User: The target is sensory transduction protein regX3, from Burkholderiaceae.

Target sequence: MKSLPSGGIVLVEDDRDVRDALVTLLEKLGYEALAFGSAEFALRHAVFDDASCMVVDIHLPGMTGTEMVRQLRASRCLCPVVFITAHDDEHYRTESAELNAELLRKPFAASVLKNALHRALAARKDEP

Starting binder: LERLARLIRRYRRLIALVYRDVERVARMGERGAERLRELREVYRERVRDLRELIEEYRRRARAQ

Backbone model:
């Protein structure tokens, strides 16, 4: 039986109401969340090696979510990521695919987030 | 029990927020029809989730 780790989820989302909603969905799913309002702050303060997965808004003021993840990958952090967006366009889909990450359109149901997290965690364990 | 009660209160807020989005998009008529269907599905699942949380709360309260 494969269960999700009880490790934390790093959440990056600049809109406080959306951030609170996502923390609530994560808690409903049984995860602990460490939430950050900017990519820059998350890079300075989060311990990504302890995180089971990241949930990152692509469109953040300043450093974007995809830029944040590219920096983490350049530093050899392989923490799985699920991207989120208010807008579902081709450019964002291409960028998320290049980073091996799903892209979810806000708002979404807890079941949608659950399935995306399960797939991201499963890909981590099956990496050749 | 108190953690679960807090989660239930927060989930009610999530339902209220998506309901407001449903009403806003519904006023757009045909231009918002696809988005409205998506939002209504999110709304329905959140209501279902809340009912499950409340039922779990009641089960734990009876066991205590």
């Amino acid at each position: 039986m494969k269960s999700l780790p009880s490790g934390g989820i790093v959440l990056v989302e600049d809109d406080r109401d959306v951030r609170d909603a996502l923390v609530t969905l994560l808690e409903k799913l049984g995860y602990e969340a460490l939430a950050f309002g900017s990519a820059e702050f998350a890079l300075r303060h989060a311990v990504f090696d302890d995180a089971s997965c990241m949930v990152v808004d692509i469109h953040l003021p300043g450093m974007t979510g995809t830029e944040m993840v590219r920096q983490l990958r350049a530093s050899r952090c392989l923490c799985p990521v699920v991207f989120i967006t208010a807008h579902d366009d081709e450019h964002y889909r291409t960028e998320s695919a290049e980073l091996n990450a799903e892209l979810l359109r806000k708002p979404f149901a807890a079941s949608v987030l659950k399935n995306a997290l399960h797939r991201a965690l499963a890909a981590r364990k099956d990496e050749p | 029990l108190e953690r679960l009660a807090r989660l239930i209160r927060r989930y009610r807020r999530l339902i209220a927020l998506v309901y407001r989005d449903v009403e806003r998009v519904a006023r757009m008529g045909e231009r918002g029809a696809e988005r409205l269907r998506e939002l209504r599905e999110v709304y329905r699942e959140r209501v279902r989730d809340l009912r499950e949380l409340i039922e779990e709360y009641r089960r734990r309260a009876r066991a205590q």

Model: All the structures and binding outcomes here are computed predictions, not measurements.

User: The first trial is L53M. How does it affect binding?

Model: Predicted binding suffers badly. Leu53, on the binder's second helix, rests against the target's Lys28, and with methionine no reliable complex emerges. A more flexible side chain might pack less firmly, but that hardly explains so large a loss. The starting design remains the baseline.

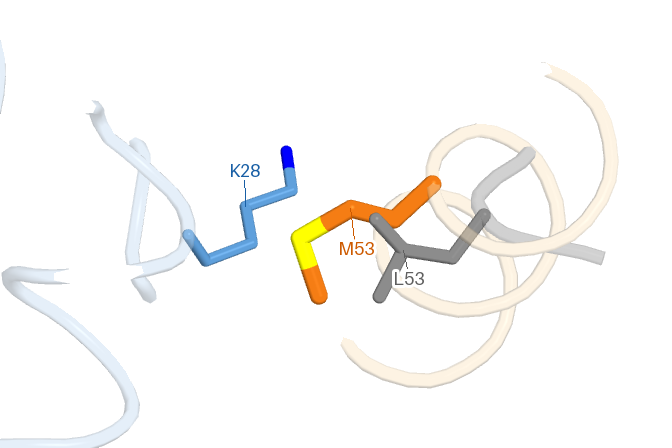
L53M near target Lys28, overlaid on the baseline pose, with the old side chain gray, the new one orange and target residues blue. Only one of the repeated predictions is pictured each time, with dashes for its possible hydrogen bonds; the discussion ignores those that don't recur across predictions.

User: Sort Y11F with E45D: stronger binder, weaker binder or no change?

Model: A much weaker binder is predicted, with no dependable pose. Tyr11, on the first helix, lies against the target's Thr24, Leu25 and Lys28. Glu45, on the second, touches target Ala109 and hydrogen-bonds to Ser111, including its backbone. Phenylalanine lacks the hydroxyl and aspartate has less reach, so either could be responsible.

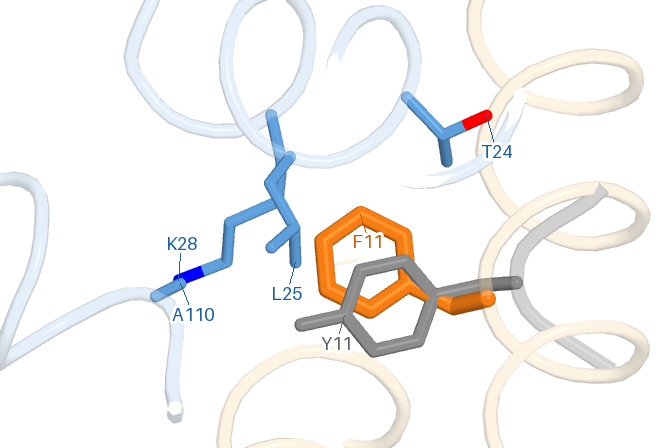
Y11F overlaid on the baseline pose, with target Thr24, Leu25, Lys28 and Ala110.

User: What does D49K do to recognition of the target?

Model: Modelled recognition falls sharply, leaving the binder's placement uncertain. Asp49, on the second helix, forms a salt bridge with target Lys28. Lysine probably turns that attraction into repulsion.

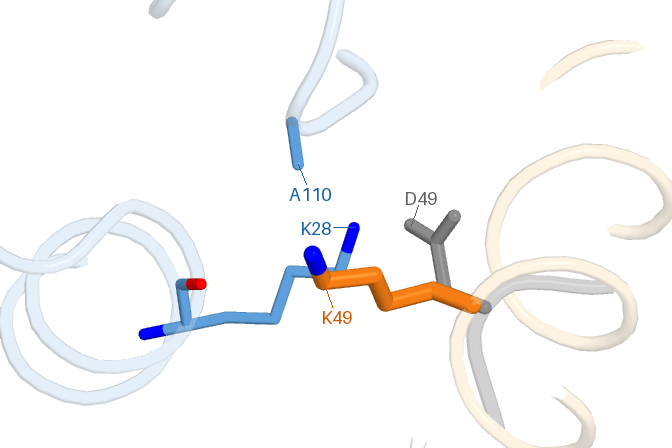
D49K overlaid on the baseline pose, with target Lys28 and Ala110.

User: Give a verdict on R13Y with L14Y: tighter, looser or the same?

Model: Far looser, by prediction, with no convincing complex. On the first helix, Arg13 pairs with target Asp17, while Leu14 nestles against target Ala21, Thr24 and Leu25. One tyrosine removes a charge and the other may crowd a hydrophobic patch, but their effects can't be separated.

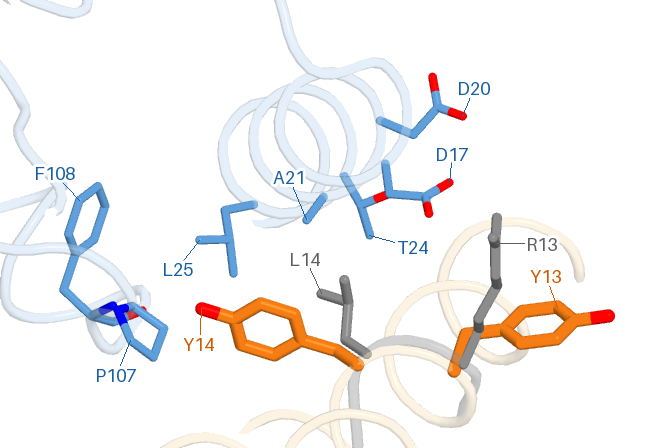
R13Y and L14Y overlaid on the baseline pose, with target residues including Asp17, Ala21, Thr24 and Leu25.

User: Is E45L an improvement over the baseline?

Model: No, it is a large predicted step backward, without a trustworthy pose. Leucine's side chain cannot make Glu45's hydrogen bonds to target Ser111, which suggests that this position needs a polar tip.

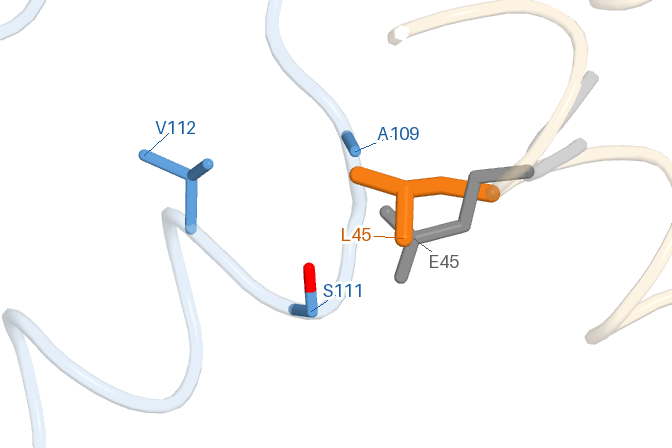
E45L overlaid on the baseline pose, with target Ala109, Ser111 and Val112.

User: Where does L7I with E45Q stand relative to the baseline?

Model: Far behind in predicted binding, and its position is unresolved. Leu7, on the first helix, only grazes the target's Thr24, Glu27 and Lys28. Glutamine keeps Glu45's length but loses its charge, which may weaken the bonds to target Ser111. Isoleucine's branching near the backbone could also matter.

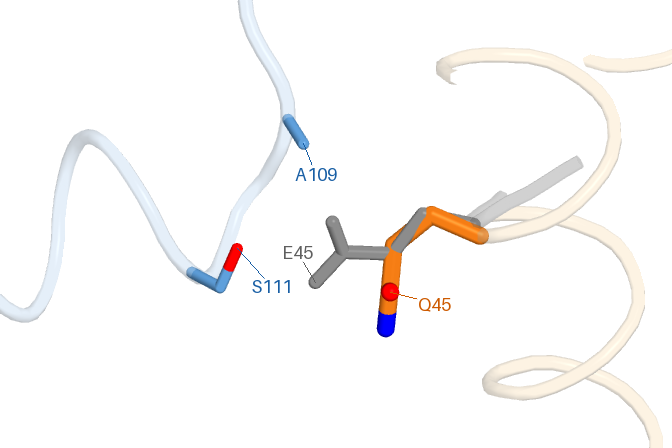
E45Q overlaid on the baseline pose, with target Ala109 and Ser111.

User: How would you characterise E41A?

Model: Favourable: predicted binding improves, and this becomes the baseline. Neither glutamate nor alanine at this second-helix position keeps up any contact with the target. Alanine may steady the helix, but the contacts offer no explanation.

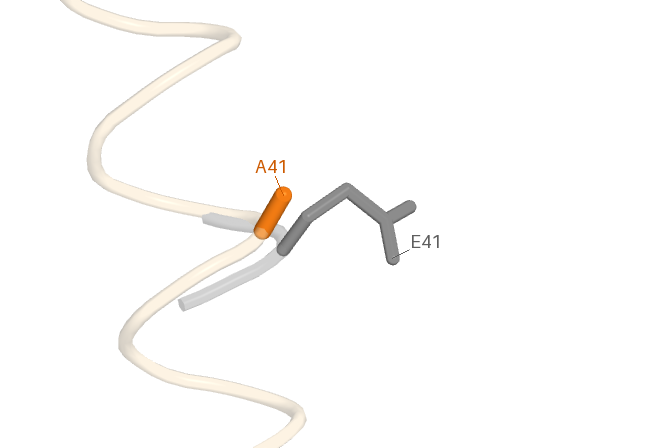
E41A, with no target residue close enough to be drawn.

User: Stronger, weaker or no change for E38D with L39F?

Model: Much weaker in the prediction, with no reliable docking. On the second helix, Glu38 brushes target Arg105 and Leu39 sits against target Pro107. Aspartate shortens one side chain and phenylalanine enlarges the other, and this trial alone cannot apportion the loss.

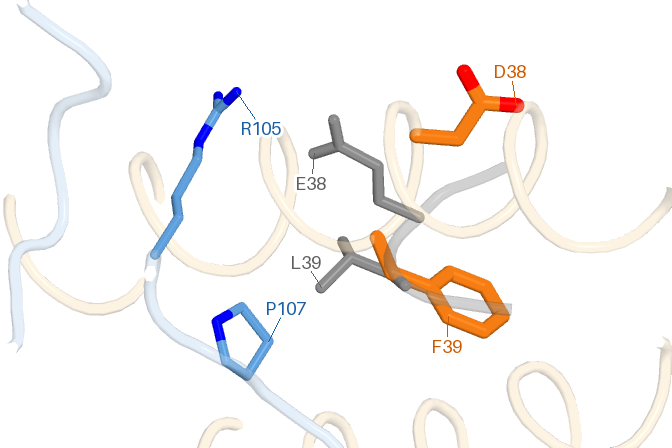
E38D and L39F, with target Arg105 and Pro107.

User: How does R35E with V42Y affect recognition?

Model: Predicted recognition suffers greatly, and no clear pose forms. Arg35, on the second helix, leans on target Arg105 despite their like charges and hydrogen-bonds to the backbone of Lys106. Val42, further along, meets target Phe108. Glutamate looks like a better charge match, but it may sacrifice the backbone bond, and tyrosine may be too large. Neither is tested alone.

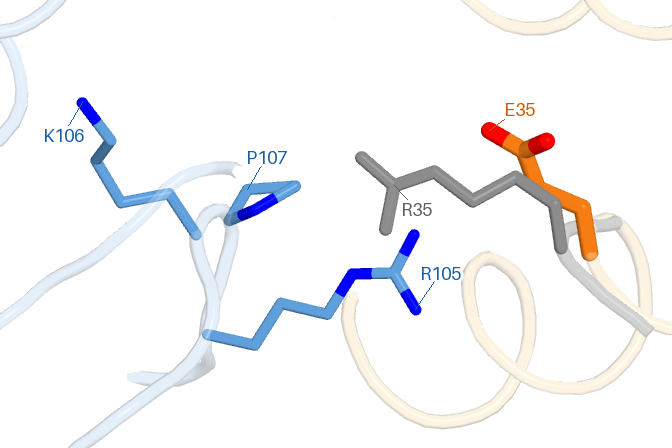
R35E overlaid on the baseline pose, with target Arg105, Lys106 and Pro107.

User: And L39F alone: tighter, looser or the same?

Model: Much looser, as modelled, again without a dependable complex. This substitution is enough by itself to cause a large loss. Leucine's fit against target Pro107 probably leaves little room for a rigid ring.

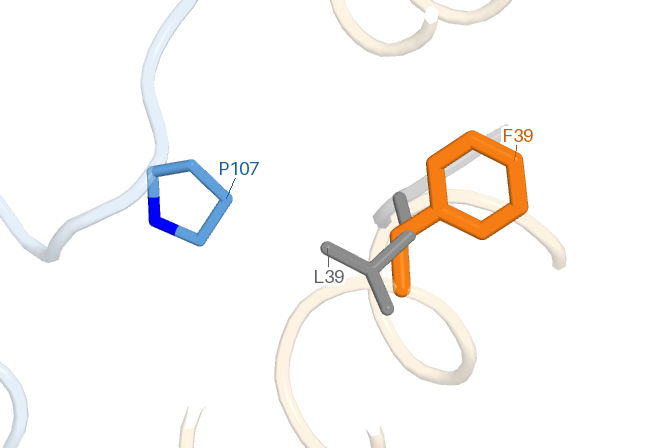
L39F, with target Pro107.

User: Does L1M improve on the baseline?

Model: No, predicted binding takes a big step back and the pose becomes uncertain. Leu1, at the binder's tip, has no lasting target contact, so the interface doesn't explain this. The baseline's prediction may simply be fragile, which is a reason to read the other large losses cautiously.

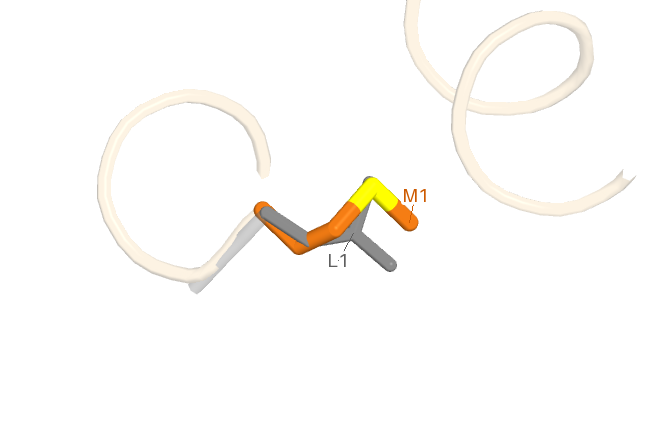
L1M overlaid on the baseline pose, with no target residue close enough to be drawn.

User: Where does E38D alone stand?

Model: Far behind the baseline in the prediction, with no credible placement, so each half of the earlier pair is harmful alone. Aspartate reaches less far toward target Arg105 and suits helices less well, although Glu38's faint contact is a thin explanation.

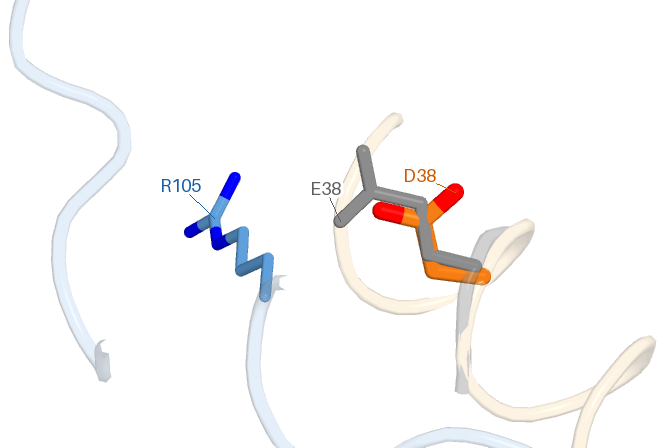
E38D overlaid on the baseline pose, with target Arg105.

User: Characterise the effect of L14V with D49W.

Model: Strongly unfavourable for predicted binding, with no settled pose. Valine has less reach than Leu14 toward target Ala21 and Leu25, while tryptophan replaces Asp49's salt bridge to target Lys28 with uncharged bulk. Either or both could matter.

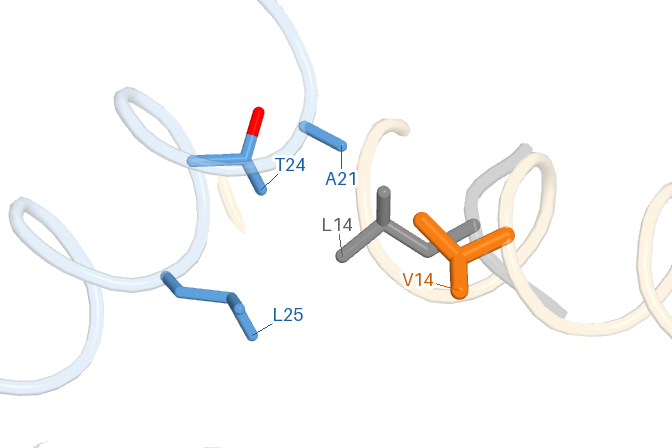
L14V overlaid on the baseline pose, with target Ala21, Thr24 and Leu25.

User: Which bin does R46H fall into?

Model: A much stronger predicted binder, and the new baseline. Arg46, on the second helix, hydrogen-bonds to the backbone of target Phe108. Histidine keeps that bond and also packs against target Leu25 and Ala109, while the binder's Leu17 gains contact with target Asp17. The compact ring seems to fit between the target's helix and loop better than the long, charged arginine.

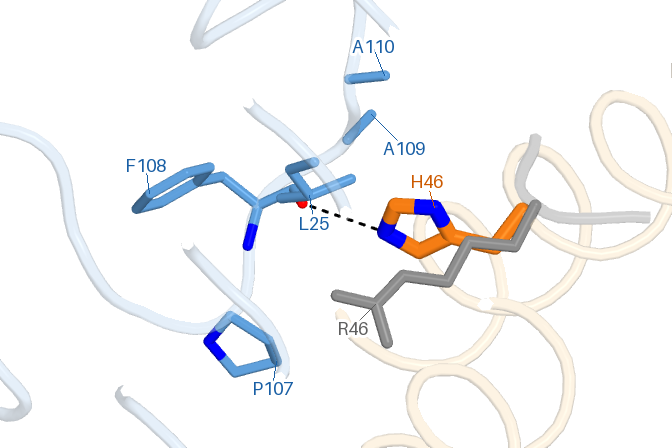
R46H, with target Leu25, Pro107, Phe108, Ala109 and Ala110.

User: What happens to recognition with R6K?

Model: Predicted recognition looks essentially the same, so the baseline keeps Arg6. Both side chains are positive, and neither engages the target steadily from this first-helix position.

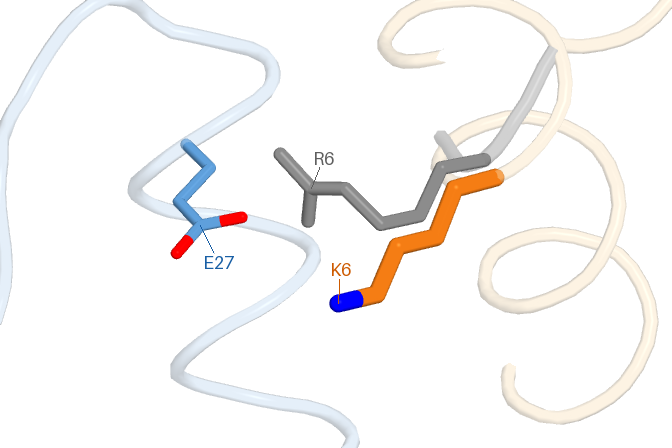
R6K, with target Glu27.

User: What is the verdict on L14F?

Model: Far looser predicted binding. Phenylalanine still meets target Ala21 and Leu25 but loses leucine's contact with Thr24. The ring probably fits this patch poorly. Together with the earlier tyrosine and valine variants, both confounded by a second substitution, this points to a preference for leucine's size and shape.

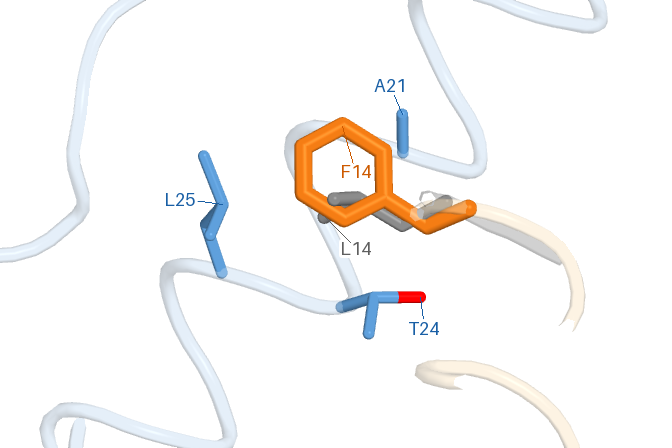
L14F, with target Ala21, Thr24 and Leu25.

User: Is R9E with L53M an improvement over the baseline?

Model: Yes, a predicted improvement, and both substitutions are carried forward. Position 9, on the first helix, makes no steady target contact before or after, and Met53 rests on target Lys28 just as leucine does. The contacts don't explain the gain, and neither substitution can take sole credit. L53M alone does badly in the starting design, so its effect appears to depend on the rest of the binder.

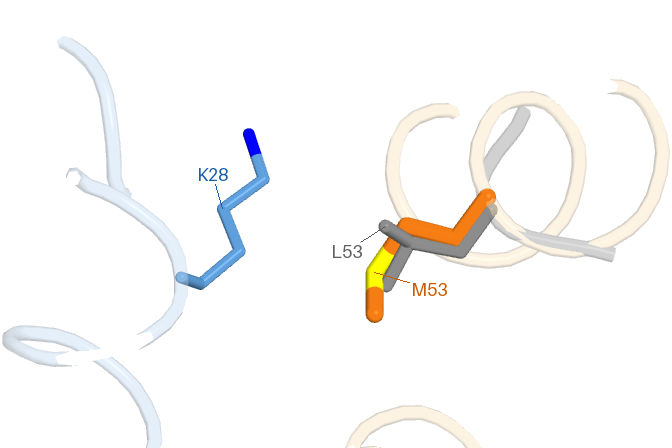
L53M, with target Lys28.

User: Where does I15V stand?

Model: About level with the baseline in predicted binding, so Ile15 stays. Neither residue at this first-helix position holds a target contact. Elsewhere, the binder's His46 picks up target Ala110 and its Asp49 loses the salt bridge to target Lys28, changes that may offset each other.

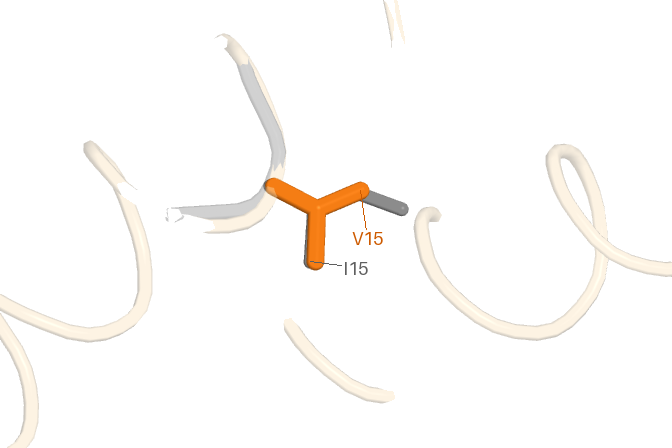
I15V, with no target residue close enough to be drawn.

User: Which design is best overall?

Model: The one carrying R9E, E41A, R46H and L53M. Its interface is modelled with confidence, and its predicted binding is far better than the starting design's.

Final binder: LERLARLIERYRRLIALVYRDVERVARMGERGAERLRELRAVYREHVRDLREMIEEYRRRARAQ

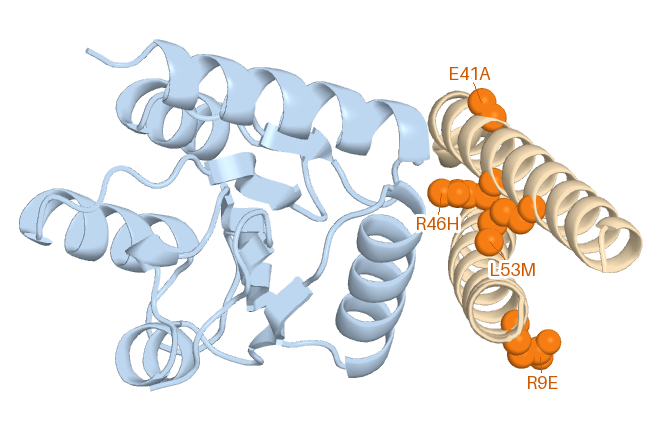
The final complex, with the target pale blue, the binder pale orange and the side chains that differ from the start as orange spheres.

User: What does this target want from a binder?

Model: The predictions favour two helices that together cover the target's helix from Asp17 to Lys28 and its stretch from Arg105 to Ser111.

On the binder's first helix, they favour Leu14 against target Ala21 and Leu25. Tyr11 covers target Thr24, Leu25 and Lys28, and Arg10 hydrogen-bonds to Thr24 and pairs with Glu27. Leu7, Leu17 and Val18 add hydrophobic packing, although none of these supporting residues is tested alone.

On the second helix, the clearest gain comes from His46, a compact ring that packs against target Leu25 and Ala109 while bonding to the Phe108 backbone. The predictions also favour Glu45 for hydrogen bonding to target Ser111, Asp49 opposite target Lys28, and modest aliphatic side chains, Leu39 and Val42, against target Pro107 and Phe108. Arg35 anchors to the target's Lys106 backbone, and Met53 lies along its Lys28.

They disfavour phenylalanine at binder positions 14 and 39, leucine at 45, a shorter acid at 38 and a positive charge at 49. The losses seen before His46 deserve some caution, since even a substitution away from the interface upsets the prediction at that stage.